User: The target is Immunity protein 50 from Bacillales, possibly just one domain of it, and the binder is a nanobody.

Target sequence: MFVMNLEDVNLEMDKINAYLRRCLWMDFEFCMMSAGQIVLSGSIDQSNEYAIDIVFDQPYFVSTLFLWHTDTSKVFIELASEDEEIEFNKKYRTEIGNYIFKINVEYFDRPPIFIAAKKISCIILDENPFREQ

Starting nanobody: EVQLVESGGGVVQPGRSLRLSCAASGFTFSDYLMHWVRQAPGKGLEWIGWIDSDGDTLYNPSLKSLVTISRDDSTNTLYLQMNSLRAEDTAIYYCARLRLGNLTYGGNYWGKGTLVTVSS

Computed backbone of the complex, before any changes:
Amino acid sequence: MFVMNLEDVNLEMDKINAYLRRCLWMDFEFCMMSAGQIVLSGSIDQSNEYAIDIVFDQPYFVSTLFLWHTDTSKVFIELASEDEEIEFNKKYRTEIGNYIFKINVEYFDRPPIFIAAKKISCIILDENPFREQ
Amino acid sequence: EVQLVESGGGVVQPGRSLRLSCAASGFTFSDYLMHWVRQAPGKGLEWIGWIDSDGDTLYNPSLKSLVTISRDDSTNTLYLQMNSLRAEDTAIYYCARLRLGNLTYGGNYWGKGTLVTVSS
């Protein structure tokens, strides 16, 4: 049984947030859904290769946009607060073992993206997407 | 401080029923989704189910027909009704306020547990 422990979840989220803080911006898209996986892919524009993939394994729930611009001056991803978790579990009857990830899209009047899943991975494809532009 | 105290455990014969109680204090019990979890000797933690602030429940599918969770917000008490008990139901039973859907998270709140022994 492969249960991702909280320390590893936090390490992956810290990696994502640290990477994006170094970026001037990032455009994310909902790149792929398969039976066991959701992938969000970031790039600096549509003509560039992806700079970062965020992979969620064994997803239970997703609410997302297909494409969005990220204000990288804010925390990009965090676990839901306890109050958010309580309301989420009531509303969606979340199975035990799912972390509830909140992705902060950008400006304050948009609802955040929520993803409930058992595992998260960060894959950095380009360490410096803004270099020599 | 958050406290959870289970009671009602003991030795019971197979086929009988038992109701466990959990007294909660140190937080606004009625605002929280509450869990029951058990641990059989030599085994890992097994989630039984939860009950939300509206009284709606979700159960482990393998136990759904055997258990009922209820709450009384006026007395800050969580209940677990278990029916048709079997030897394999022998375990320490815990009530819990869990975070992150993760049974091993160190910030979870647990009671001391109450032992249920099912034997003839």

Where is the site?

Advisor: It spans a target helix bearing Glu82, Glu85, Ile86 and Lys90, plus nearby loops and strands. The nanobody's CDR1 lies against the helix, CDR2 meets target Lys90 and Arg93, and CDR3 reaches both glutamates and target Leu6, Leu79 and Tyr99. Numbering is sequential along each chain, not by an antibody scheme. All structures and effects on binding are computed rather than measured, reflecting how a structure prediction model rates the interface.

User: With this nanobody as the parent, what does Asp52Gly/Arg99Ile/Tyr105Val do?

Advisor: The variant is predicted to bind far more weakly. In the parent, Asp52 rests against target Lys90, Arg99 forms a salt bridge with target Glu85, and Tyr105 touches target Leu6. Losing charge and bulk may undo these contacts, but the variant has no reliable pose to inspect.

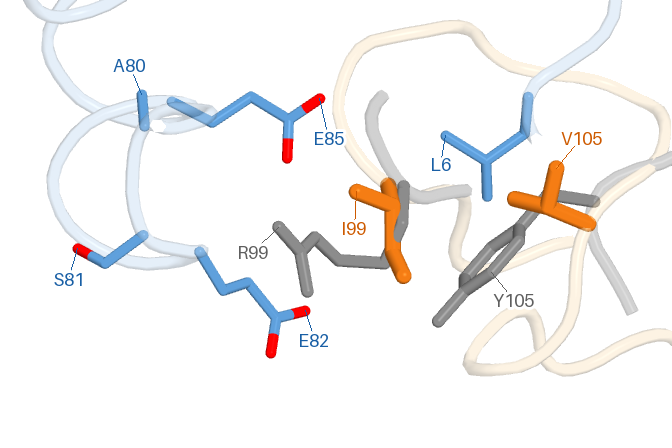
Arg99Ile/Tyr105Val overlaid on the parent's pose near target Leu6, Glu82 and Glu85, with old side chains gray, new ones orange and target residues blue. These views use one predicted model apiece and draw its polar contacts as dashes; a bond that most other predictions lack is treated as absent in the text.

User: And Thr57Leu/Leu100Ile/Gly101Glu?

Advisor: It scores far below the parent and cannot be placed confidently. All three original residues make hydrogen bonds involving backbone, to target Arg93, Glu85 and Gly97 respectively. Branching near the backbone at 100, or a side chain at 101, may distort CDR3.

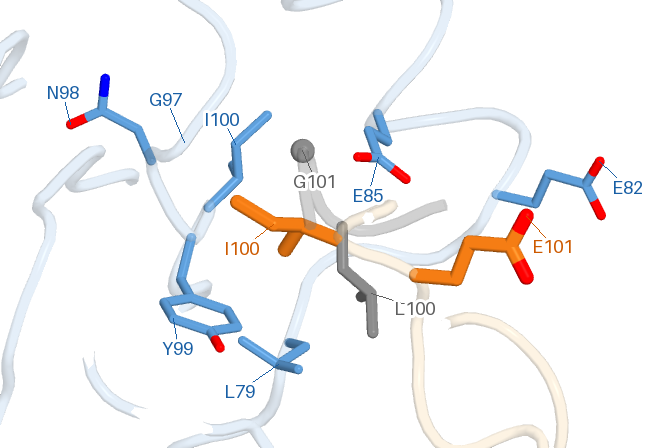
Leu100Ile/Gly101Glu with target Leu79, Glu85, Gly97 and Tyr99.

User: What about Ser53Gln/Thr57Glu/Gly101Ser?

Advisor: This is predicted to be strongly deleterious, leaving the pose uncertain. The parent's Ser53 hydrogen-bonds to target Lys90, which a longer glutamine might overshoot, though either other edit could be responsible.

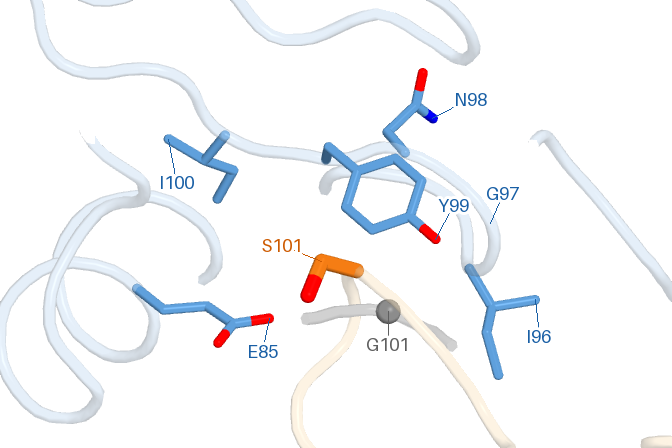
Gly101Ser with target Ile96, Gly97 and Asn98.

User: How does Leu100Gln/Gly106Pro fare?

Advisor: It is predicted to bind more tightly and becomes the parent. Gln100 keeps leucine's packing against target Leu79 and Tyr99, while its amide adds hydrogen bonds to target Glu85 and the backbone of target Ala80 and Ile100. Pro106 picks up target Leu6, which position 100 gives up. Satisfying polar groups in a partly hydrophobic pocket plausibly helps, as might proline's rigidity.

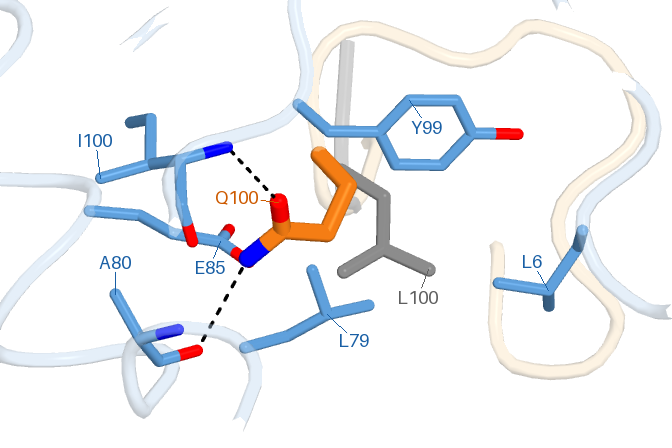
Leu100Gln with target Leu79, Ala80, Glu85, Tyr99 and Ile100.

User: What happens with Trp50Phe/Arg97Lys/Pro106Ser?

Advisor: Predicted binding is much weaker, with no dependable pose. The parent's Trp50 lies against target Arg93, and its Arg97 pairs with target Glu82. A smaller ring and a shorter cation may not reproduce those contacts, and serine offers target Leu6 less nonpolar surface.

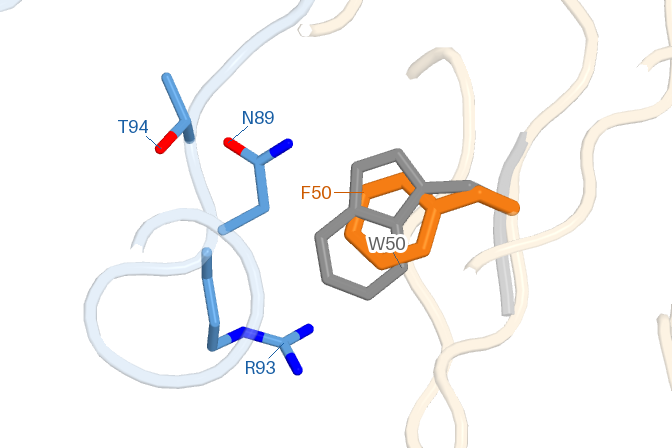
Trp50Phe overlaid on the parent's pose near target Asn89, Arg93 and Thr94.

User: And Thr57Asp/Arg99Asn?

Advisor: The pair scores far below the parent. Aspartate might seem suited to target Arg93, but neutral asparagine cannot keep the salt bridge to target Glu85. Without a trustworthy pose, the cause stays open.

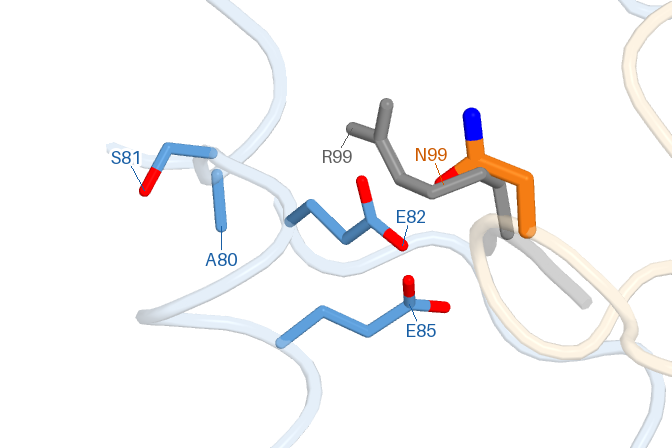
Arg99Asn with target Ala80, Glu82 and Glu85.

User: What does Thr57Glu/Gln100Arg/Tyr105Val do?

Advisor: It is predicted to be highly deleterious, and its placement is unresolved. Although target glutamates are nearby, arginine may be too long for Gln100's pocket, and its side chain cannot accept hydrogen bonds as an amide does. Valine also removes the ring beside target Leu6.

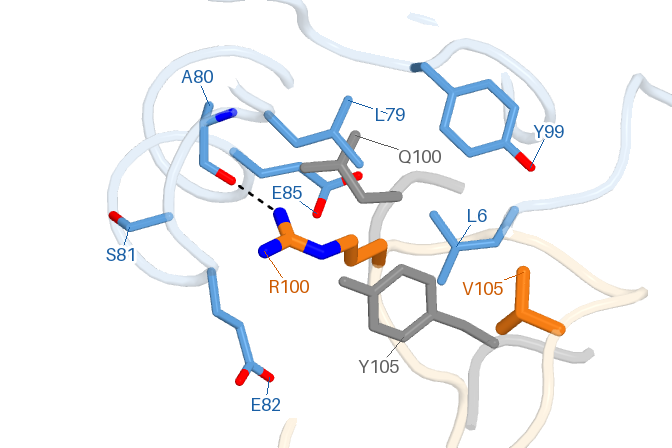
Gln100Arg/Tyr105Val with target Leu6, Leu79, Glu85 and Tyr99.

User: How about Thr57Gln/Leu98Met?

Advisor: This variant scores far below the parent. Yet Gln57 keeps the backbone hydrogen bond with target Arg93, Met98 settles against target Ile96 where leucine only grazes it, and Gln100 gains bonds to the backbone of target Thr94 and Gly97. The contacts do not explain the drop.

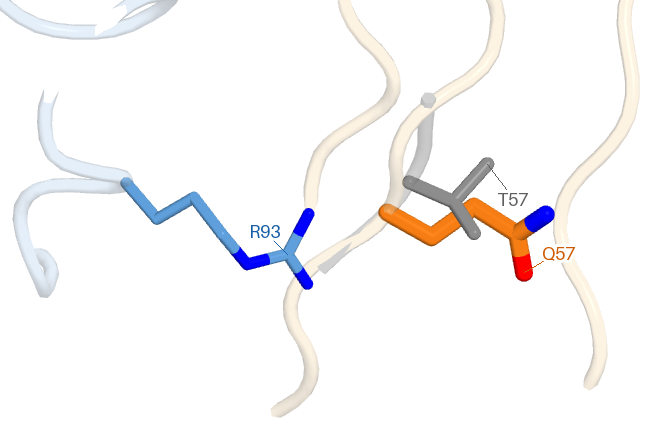
Thr57Gln with target Arg93.

User: And Leu58Val/Gln100Ser/Asn102Gly?

Advisor: The set is predicted to be beneficial, making this the new parent. Val58 still touches target Arg93. Ser100 gives up glutamine's side-chain bonds but hydrogen-bonds to target Asn89 and pairs backbones with target Gly97 and Asn98. Gly102 loses asparagine's bond to target Tyr99, while Gly101 switches its backbone partner to target Asn98. Binder Leu33 and His35 gain contacts with target Ile86 and Ile96 respectively. Smaller residues may let the loop settle closer.

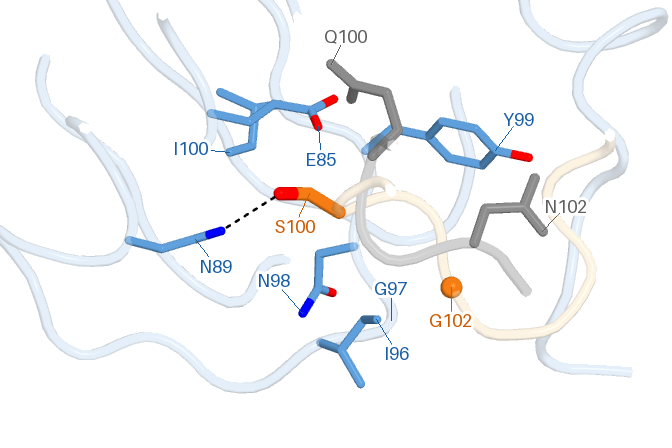
Gln100Ser/Asn102Gly with target Asn89, Gly97, Asn98 and Tyr99.

User: What comes of Leu98Val/Ser100Asn/Gly101Leu?

Advisor: Much weaker binding is predicted, and no clear pose emerges. Valine may fall short of target Ile96, which the parent's Leu98 touches, and larger residues at 100 and 101 could crowd the backbone pairing.

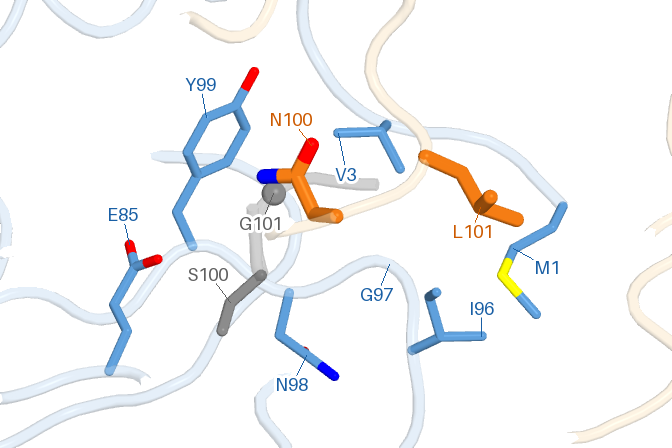
Ser100Asn/Gly101Leu with target Glu85, Gly97 and Asn98.

User: What about Val58Leu/Ser100Leu/Gly102Ser?

Advisor: It scores below the parent. Leu58 shifts from target Arg93 to Glu95, Ser102 meets target Tyr99, and Leu100 loses serine's hydrogen bonds with target Asn89 and Asn98. Binder Leu33, His35 and Trp47 also lose contacts. New packing elsewhere in CDR3 apparently does not compensate.

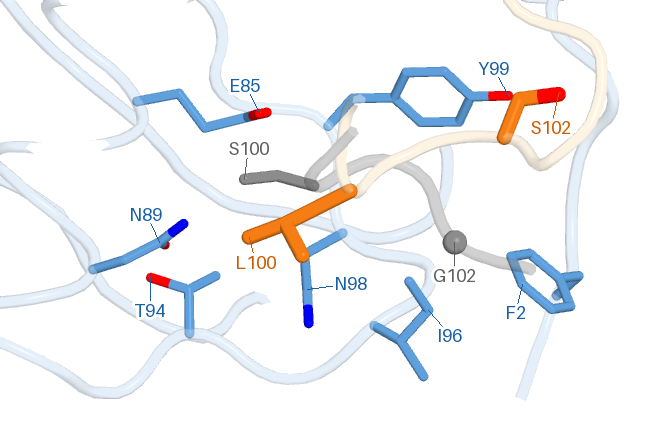
Ser100Leu/Gly102Ser with target Glu85, Asn89, Thr94 and Tyr99.

User: And Thr57Gln/Val58Trp/Gly102Ala?

Advisor: These edits are predicted to be strongly deleterious. Gln57 loses the backbone bond with target Arg93, Trp58 leaves that arginine to hydrogen-bond with target Glu95, and Ala102 only brushes target Tyr99. Binder Leu33, His35 and Trp47 again lose contacts, so the added bulk may shift the nanobody.

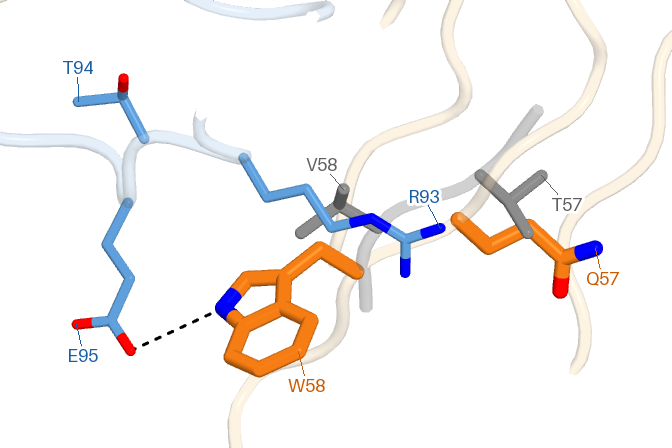
Val58Trp/Thr57Gln with target Arg93, Thr94 and Glu95.

User: How does Leu33Tyr/Trp50Phe/Arg99Lys fare?

Advisor: It is predicted to bind far more weakly, with no convincing pose. Tyrosine may crowd target Ile86 and Asn89, where leucine fits. Phenylalanine lacks the ring NH that bonds to target Thr94's backbone, and lysine may not span target Ala80 and Glu85 as arginine does.

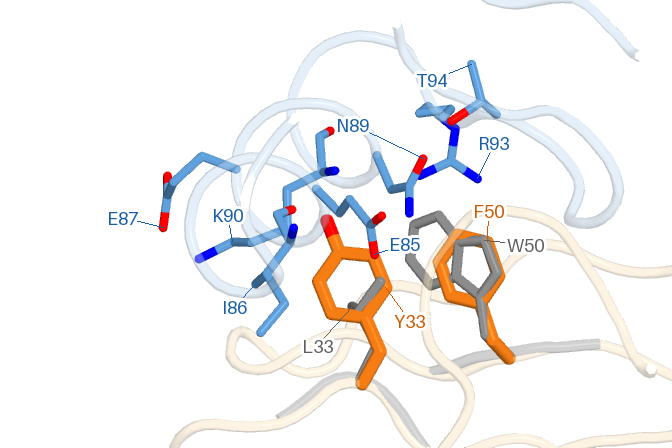
Leu33Tyr/Trp50Phe overlaid on the parent's pose near target Ile86, Asn89, Arg93 and Thr94.

User: What does Leu33Ile/Ser100Gln/Tyr105Asn do?

Advisor: It scores above the parent and replaces it. Gln100 trades serine's bonds for its earlier network with target Ala80, Glu85 and Ile100. Ile33 keeps target Ile86 but leaves Asn89, and Asn105 merely skims target Leu6, giving up tyrosine's packing. Binder His35, Trp47 and Trp50 each lose a contact. Glutamine's network may outweigh these losses, but no edit is isolated.

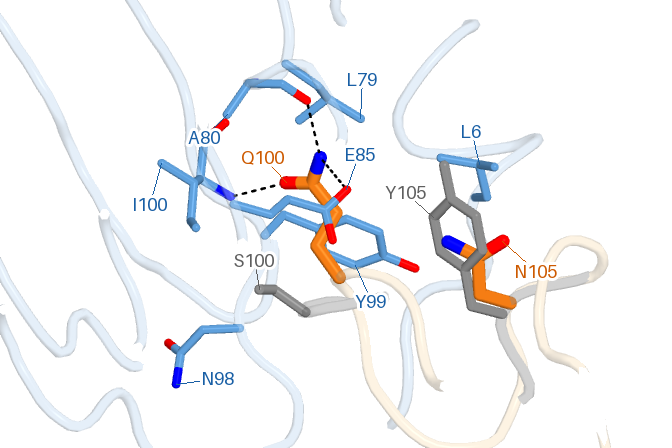
Ser100Gln/Tyr105Asn with target Leu6, Ala80, Glu85, Tyr99 and Ile100.

User: And Arg99Gly/Gln100Ala/Gly101Ser?

Advisor: The variant scores far below the parent and has no reliable placement. It strips out two side chains that engage target Glu85, and serine may disturb Gly101's backbone bond with target Asn98.

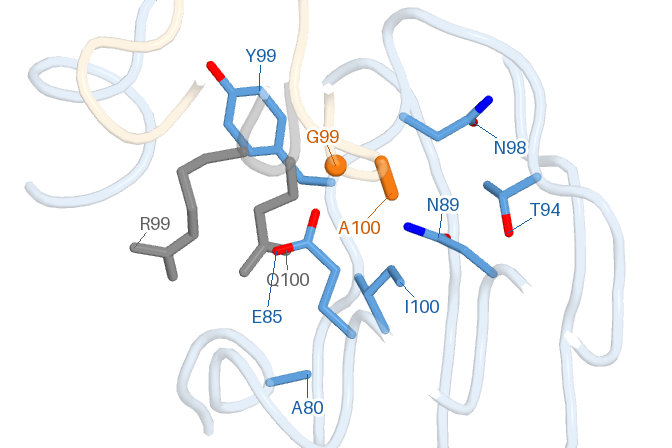
Gln100Ala/Arg99Gly with target Ala80, Glu85 and Tyr99.

User: What about Tyr32Ile/Arg99Lys/Gly101Thr?

Advisor: Far weaker binding is predicted, again with an uncertain pose. Isoleucine removes the ring lying on target Glu82 and Ile86, lysine keeps the charge but changes its geometry beside target Glu85, and threonine may hinder the backbone's close approach.

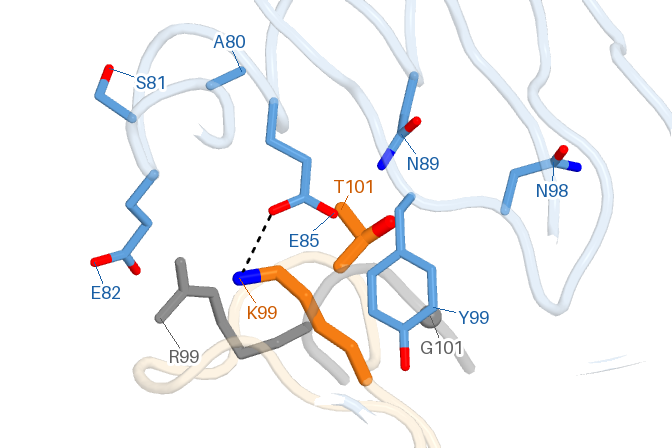
Arg99Lys/Gly101Thr with target Glu82, Glu85 and Asn98.

User: Which design is best overall?

Advisor: The one carrying Leu33Ile/Leu58Val/Leu100Gln/Asn102Gly/Tyr105Asn/Gly106Pro. It is predicted to bind far more tightly than the start, with a confidently modelled interface.

Final sequence: EVQLVESGGGVVQPGRSLRLSCAASGFTFSDYIMHWVRQAPGKGLEWIGWIDSDGDTVYNPSLKSLVTISRDDSTNTLYLQMNSLRAEDTAIYYCARLRQGGLTNPGNYWGKGTLVTVSS

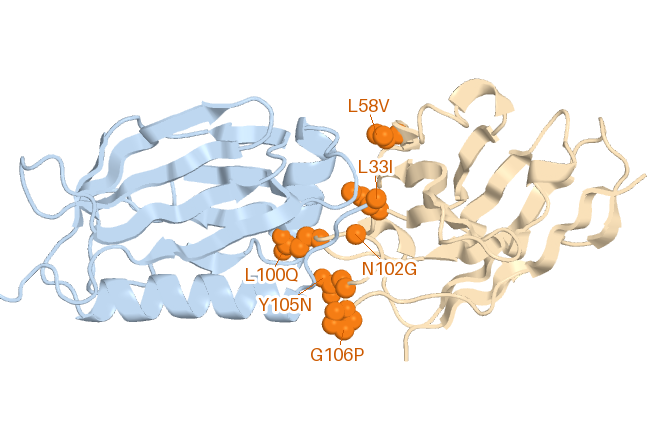
The final complex, with the target pale blue, the binder pale orange and side chains that differ from the start as orange spheres.

User: So what does this target want from a binder?

Advisor: The predictions favor complementary charges along the helix: binder Arg97 and Arg99 for target Glu82 and Glu85, and binder Asp52, Ser53 and Asp54 around target Lys90. For packing, they favor Tyr32 and an aliphatic residue at 33 against target Ile86, Trp47 against target Ile96, Trp50 and a compact Val58 against target Arg93, and Pro106 against target Leu6.

At binder position 100, they favor glutamine, which both packs and reaches the target's backbone. Serine is an alternative alongside Gly102, but polarity alone seems insufficient, since the asparagine and arginine variants score poorly. Glycine at 101 appears to allow close backbone pairing.

The predictions argue against replacing binder Trp50, Thr57, Arg99 or Gly101: every variant that does so scores far below its parent, although Thr57 has no steady contact in the final model. Because the edits always come in groups, these preferences for single positions remain inferences.